The starting design is an antibody Fv set against the RNA-binding protein KhpA, its heavy chain meeting a largely acidic surface and its light chain lying where helices meet a strand. Every structure and binding effect described here is a model's prediction, not an experimental finding.

Target sequence: MKSLVEHIAKALVDEPDEVLVTEQQEGDTLSITLYVHPSDVGKVIGKQGRTAKAMRSLVYAAAVPEHKRVRLDIVD

Starting design: VH: QVQLVQSGAEVKKPGSSVKVSCKASGYTFINSSISWVRQAPGQGLEYLGYIHLRSGSTNYNDKFKGRVTITADKSTSTAYMELSSLRSEDTAVYYCARRDRTDPEGAFDVWGQGTMVTVSS VL: DVVMTQSPLSLPVTLGQPASISCRSSQSLEYDFYPIQLYWFQQRPGQSPRRLIYKVSNRASGVPDRFSGSGSGTDFTLKISRVEAEDVGVYYCMQSLQGRATFGQGTKLEIK

In silico complex, binder last:
Amino acid sequence: MKSLVEHIAKALVDEPDEVLVTEQQEGDTLSITLYVHPSDVGKVIGKQGRTAKAMRSLVYAAAVPEHKRVRLDIVD
Amino acid sequence: QVQLVQSGAEVKKPGSSVKVSCKASGYTFINSSISWVRQAPGQGLEYLGYIHLRSGSTNYNDKFKGRVTITADKSTSTAYMELSSLRSEDTAVYYCARRDRTDPEGAFDVWGQGTMVTVSS
Amino acid sequence: DVVMTQSPLSLPVTLGQPASISCRSSQSLEYDFYPIQLYWFQQRPGQSPRRLIYKVSNRASGVPDRFSGSGSGTDFTLKISRVEAEDVGVYYCMQSLQGRATFGQGTKLEIK
Repeated sequence: MKSLVEHIAKALVDEPDEVLVTEQQEGDTLSITLYVHPSDVGKVIGKQGRTAKAMRSLVYAAAVPEHKRVRLDIVD
Repeated sequence: QVQLVQSGAEVKKPGSSVKVSCKASGYTFINSSISWVRQAPGQGLEYLGYIHLRSGSTNYNDKFKGRVTITADKSTSTAYMELSSLRSEDTAVYYCARRDRTDPEGAFDVWGQGTMVTVSS
Repeated sequence: DVVMTQSPLSLPVTLGQPASISCRSSQSLEYDFYPIQLYWFQQRPGQSPRRLIYKVSNRASGVPDRFSGSGSGTDFTLKISRVEAEDVGVYYCMQSLQGRATFGQGTKLEIK
């Protein structure tokens, strides 16, 4: 899961070397934290959160065999 | 013990430059950004810019873009702010503050003690 | 840049009474998936600023529980439930959306 988010984020940002993704299982929730350079926060959130919502949806679809819930937080 | 220790007070003439240092200790310097904020006597806080230590990238307040330069020396864990073409209006206390990206609490948790810069003829 | 507007700018308070400081941003600070980057600082006379509240409502370590923050959208509030003599100083709100900080004008709290 984290490699998918990492790949997408690196394609969107101006500072791809500052992208770091961590993931943690919290009960039945997969919590993903996406770290980006401060100047890149808007690029990964997107207009009205559309880009971040799409990333969460893609991770959830990939996690379907495990029936996980997905939480995504962006941190700068 | 996390600390930011700044260089001492300076008296400068109009048209000159000043370079203030901010030495960090007690944490992993490269995992942070250092921001610079100033406060004119009796006035509020004014943001100047930051440096992201790992990437070396900077961001400046447009008001000061062109006169302010923020740099760092990773080997000494020290950030610098240089303000050029000084005017009397630049008389202020200059602070550094950190954002440690590994800290979920976010920005400006630790501040330096401040450096008074006086610009007078 | 986002403009932060504080009110009141001067706040005389009787010792032991509550105090409330308002901060308004020129645009919403709410973004899905991104914690609201709204902070409160205290500056006592002759000292560096000290962080009180991070991300709207979280007390920083060592901050007394009489301090609380709240708000959403463009409207944010710092409250002190019972003002003590040590609370004298200037209070600033700050936003740091995309790493670019801007401060409110400051609110000077005094004991009357």

Binder residues carry H: or L: for the heavy or light chain, and target residues have no prefix. Numbering is sequential along each chain.

H:Arg54 and H:Arg101 form salt bridges with Glu18, H:Arg99 pairs with Asp76, and CDR-H2 covers His37 and Pro38. In CDR-L1, L:Asp32 pairs with Lys53, while L:Phe33 and L:Tyr34 rest on mostly nonpolar patches.

## Round 1: L:Q37Y

Versus the starting design, our current lead, the L:Q37Y variant is predicted to be the far weaker binder. L:Gln37 only grazes Asp76, yet the tyrosine variant has no reliable pose. The ring may be too bulky for this spot.

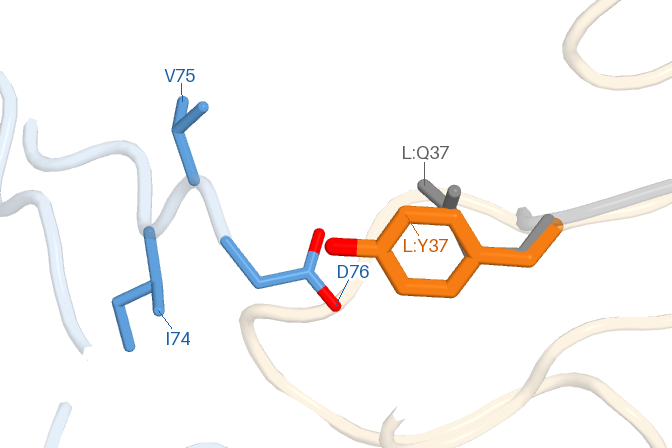
L:Q37Y laid onto the earlier pose near Ile74, Val75 and Asp76, with the old side chain gray, the new one orange and target residues blue. Here and below, any dashes link polar atoms that lie close in one sampled model; only those that persist from model to model count as bonds in the text.

## Round 2: H:R54A and H:R99N

In a word, the prediction for H:R54A with H:R99N is worse. The arginines form salt bridges with Glu18 and Asp76, respectively, which neutral replacements cannot do, and the variant's placement becomes uncertain. Lost charge pairing is a likely cause, though we cannot say which site matters more.

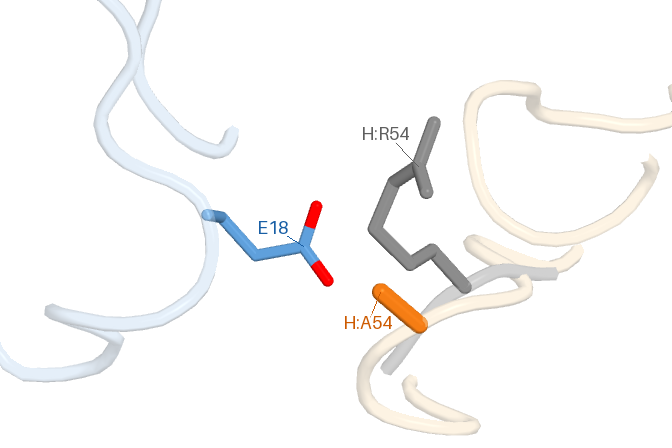
H:R54A beside Glu18.

## Round 3: L:F33I and L:Y34R

With L:F33I and L:Y34R, the Fv is expected to bind much less tightly. L:Phe33 nestles against Ala52, Lys53, Arg56, Leu72 and Ile74, while L:Tyr34 covers Val41 and Ile45 and hydrogen-bonds to Asp76. No convincing pose emerges without them, suggesting that one or both rings anchor the loop.

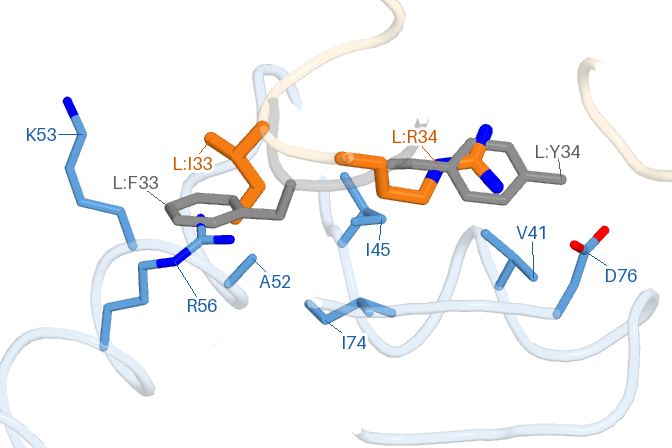
L:F33I and L:Y34R among Val41, Ile45, Ala52, Arg56, Ile74 and Asp76.

## Round 4: H:S57Y and L:Y31T

Versus the current lead, H:S57Y with L:Y31T is modelled to bind far worse. H:Ser57 hydrogen-bonds to His37, and L:Tyr31 just brushes Ile45. The variant cannot be placed with confidence, perhaps because the new tyrosine crowds His37, or because the old one supports CDR-L1.

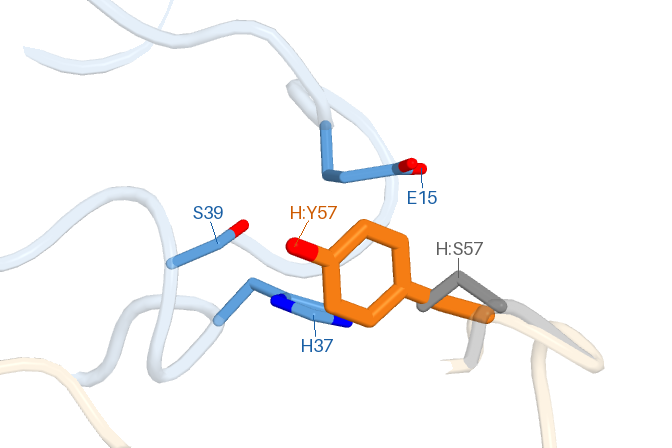
H:S57Y laid onto the earlier pose near Glu15, His37 and Ser39.

## Round 5: H:R99K and L:Q98F

Against the current lead, the variant with H:R99K and L:Q98F is predicted to be the stronger binder. The lysine keeps the Asp76 salt bridge and adds a hydrogen bond to that residue's backbone. Where glutamine skims several residues, L:Phe98 settles onto Val41, a natural hydrophobic partner. Elsewhere, H:Ser55 gains a hydrogen bond to Glu18. Either substitution could explain the gain, and both are carried forward.

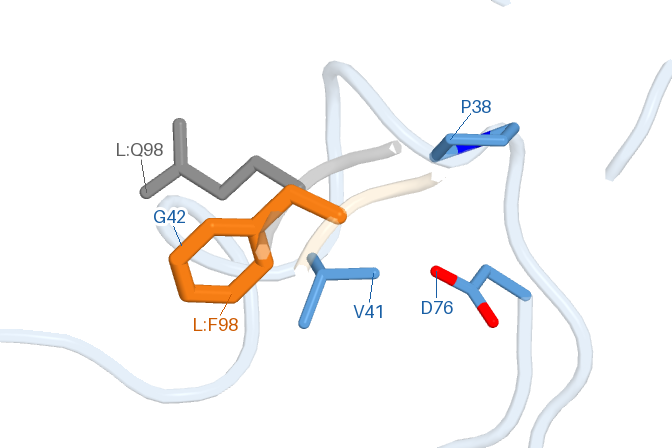
L:Q98F beside Pro38, Val41, Gly42 and Asp76.

## Round 6: H:Y50F and L:F33W

The computed verdict on H:Y50F with L:F33W, in a word, is worse. H:Phe50 sits more firmly on Pro38, but the tryptophan loses contact with Gly49 and Lys53, although the backbone hydrogen bond to Ile74 survives. H:Ser55 also leaves Glu18 for His37, while H:Arg54 picks up a Glu18 salt bridge. The cost could lie in either loop.

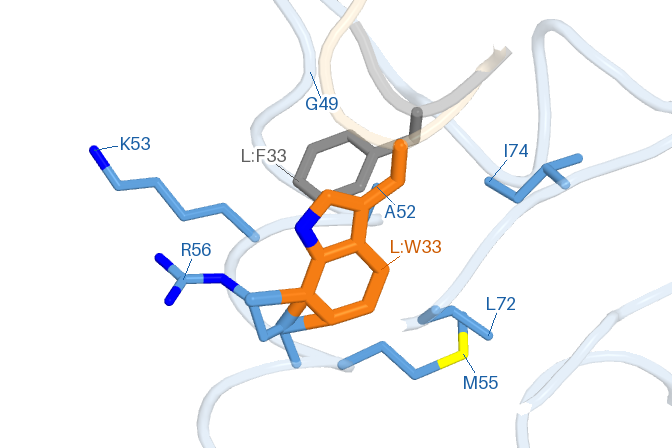
L:F33W among Gly49, Ala52, Lys53, Arg56, Leu72 and Ile74.

## Round 7: L:F33L and L:Y34H

With L:F33L and L:Y34H, binding is expected to be much looser. The original rings span the surface from Ala52 and Leu72 to Val41 and Asp76, and their smaller replacements yield no trustworthy pose. Leucine may fill the site poorly, or histidine may lack tyrosine's reach.

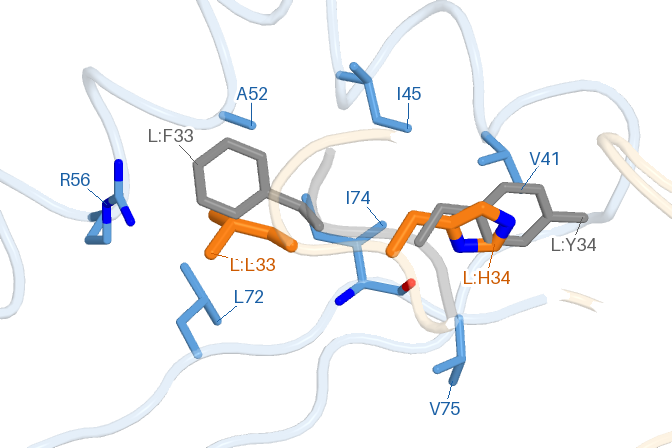
L:F33L and L:Y34H near Val41, Ile45, Ala52, Arg56, Leu72 and Ile74.

## Round 8: L:F33D

Versus the current lead, L:F33D is predicted to bind far worse. This substitution alone leaves the pose unresolved. Although Lys53 and Arg56 might seem to invite an acid, the site probably needs a ring against Ala52, Leu72 and Ile74, where burying a short carboxylate would be costly.

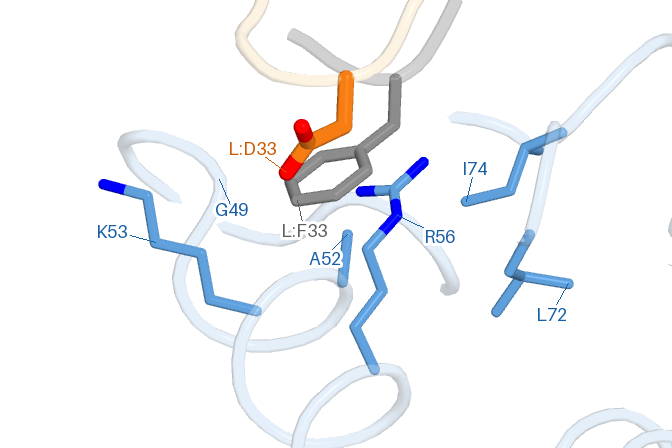
L:F33D among Gly49, Ala52, Lys53, Arg56, Leu72 and Ile74.

## Round 9: H:H52L and H:S57K

Compared with the current lead, the variant with H:H52L and H:S57K is modelled as the stronger binder. Leucine keeps histidine's contact with His37 and trades Pro38 for Glu18. The long, positive lysine gives up serine's hydrogen bond to His37 and reaches Glu15 for a salt bridge. Elsewhere, H:Arg101 gains a hydrogen bond to the Val36 backbone, and L:Tyr34 exchanges Ile45 for Val75. The new charge pair plausibly helps, but its share is not isolated. Both substitutions join the lead.

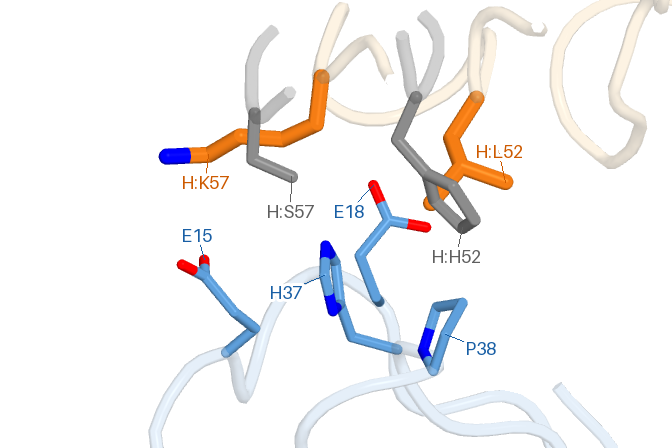
H:H52L and H:S57K beside Glu15, Glu18, His37 and Pro38.

## Round 10: L:G99Y

One word sums up the prediction for L:G99Y: better. Glycine offers only a backbone hydrogen bond to Asp76. Tyrosine keeps it and lays its ring against Pro38, while H:Arg54 gains a hydrogen bond to the Asp17 backbone. Aromatic faces pair well with proline, which likely contributes here. The substitution is kept.

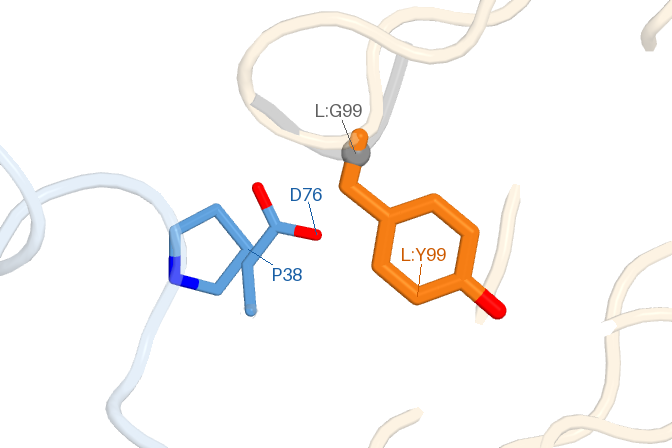
L:G99Y beside Pro38 and Asp76.

## Round 11: H:P104T and L:S96N

With H:P104T and L:S96N, the Fv is expected to bind less tightly. H:Pro104 lightly touches Thr22, Thr33 and Tyr35, and threonine retains only the latter two. L:Asn96 loses serine's faint contact with Asp76. H:Asp103 gains a backbone hydrogen bond to Tyr35, but H:Asn31 slips off Leu20 and H:Lys57 off His37. With such marginal contacts at the substituted sites, altered loop shape is a possible cause.

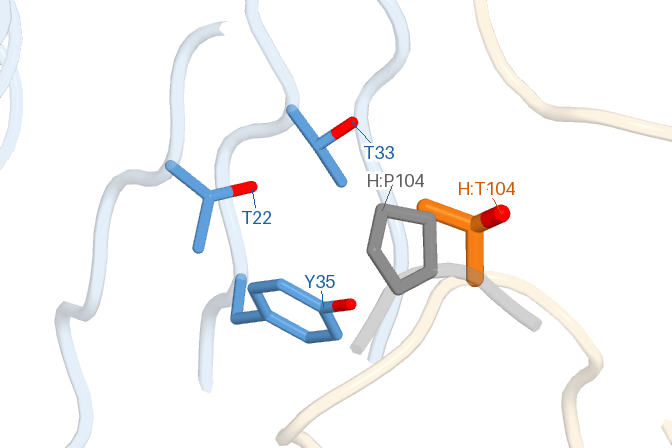
H:P104T near Thr22, Thr33 and Tyr35.

## Round 12: H:Y50L and H:R101F

Versus the current lead, H:Y50L with H:R101F is computed to bind far worse. H:Tyr50 only skims His37 and Pro38, whereas H:Arg101 pairs with Glu18, hydrogen-bonds to the backbones of Glu18 and Val36, and leans on Tyr35. Phenylalanine cannot supply those polar interactions, though either substitution may contribute to the lack of a dependable pose.

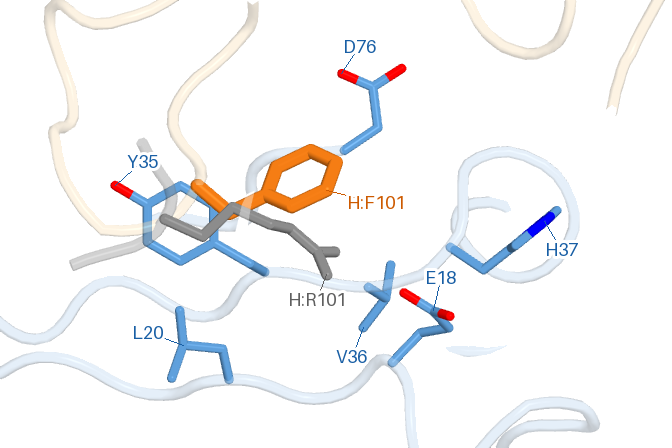
H:R101F among Glu18, Leu20, Tyr35, Val36 and His37.

## Round 13: H:Y50F

Against the current lead, the H:Y50F variant is predicted to be the weaker binder. Without its hydroxyl, the ring still grazes Pro38 but no longer His37, and L:Tyr99 loses its backbone hydrogen bond to Asp76. The hydroxyl may help position neighbouring loops, which could also account for part of round 6.

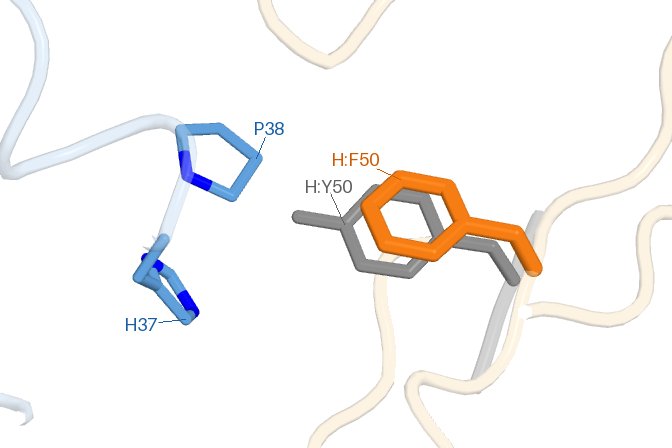
H:Y50F beside His37 and Pro38.

## Round 14: H:L52Y and H:S55Y

Put briefly, the prediction for H:L52Y with H:S55Y is far worse. H:Leu52 rests against Glu18 and His37, and H:Ser55 holds Glu18 through both backbone and side chain. With tyrosines there, no clear pose is found, possibly because this close fit leaves too little room.

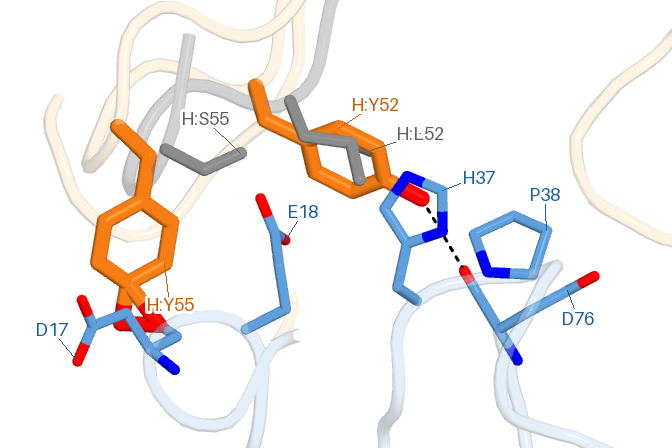
H:L52Y and H:S55Y near Asp17, Glu18, His37 and Pro38.

## Round 15: H:R101Y

With H:R101Y, the Fv is expected to bind much less tightly. Tyrosine can donate a hydrogen bond, but it cannot reproduce arginine's Glu18 salt bridge or its spread of bonds to the target backbone. This change alone leaves no credible pose, suggesting that the guanidinium network is central.

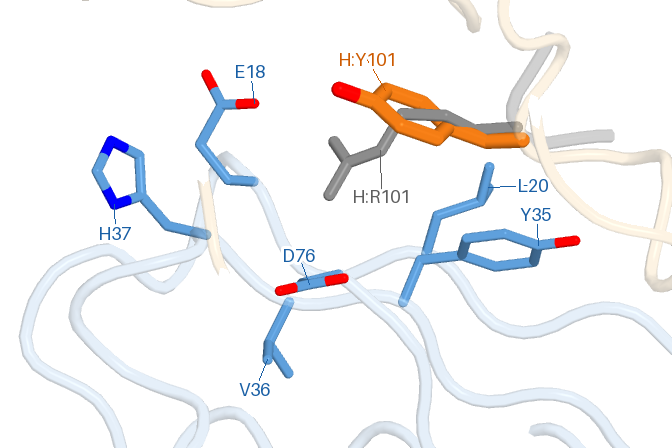
H:R101Y among Glu18, Leu20, Tyr35, Val36 and His37.

## What the predictions favor

The best design in the series is the round 10 lead, carrying H:H52L, H:S57K, H:R99K, L:Q98F and L:G99Y. It is predicted to bind far better than the start, with a confidently modelled interface.

Final design: VH: QVQLVQSGAEVKKPGSSVKVSCKASGYTFINSSISWVRQAPGQGLEYLGYILLRSGKTNYNDKFKGRVTITADKSTSTAYMELSSLRSEDTAVYYCARKDRTDPEGAFDVWGQGTMVTVSS VL: DVVMTQSPLSLPVTLGQPASISCRSSQSLEYDFYPIQLYWFQQRPGQSPRRLIYKVSNRASGVPDRFSGSGSGTDFTLKISRVEAEDVGVYYCMQSLFYRATFGQGTKLEIK

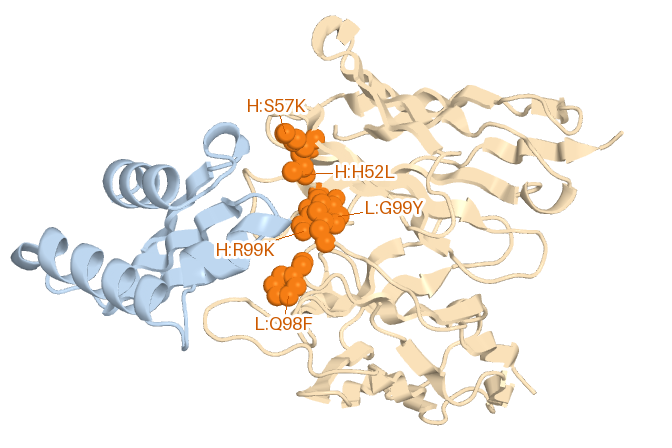
The whole final complex, with the target pale blue, the binder pale orange and side chains that differ from the start as orange spheres.

Opposite KhpA's acidic residues, the predictions favor positive side chains: H:Arg101 at Glu18, H:Lys99 at Asp76 and H:Lys57 at Glu15. Over its nonpolar patches they favor aromatic rings: L:Phe33 between helix and strand, L:Tyr34 and L:Phe98 on Val41, and L:Tyr99 on Pro38. Single substitutions support H:Arg101, L:Phe33 and L:Tyr99, while the others rest on paired changes.

Around these anchors, the predictions favor the modestly sized H:Leu52 and the small, hydrogen-bonding H:Ser55. They argue against an acid in place of L:Phe33, a ring in place of H:Arg101, a tyrosine in place of L:Gln37, and removing the hydroxyl of H:Tyr50, even though those last two residues hardly touch the target.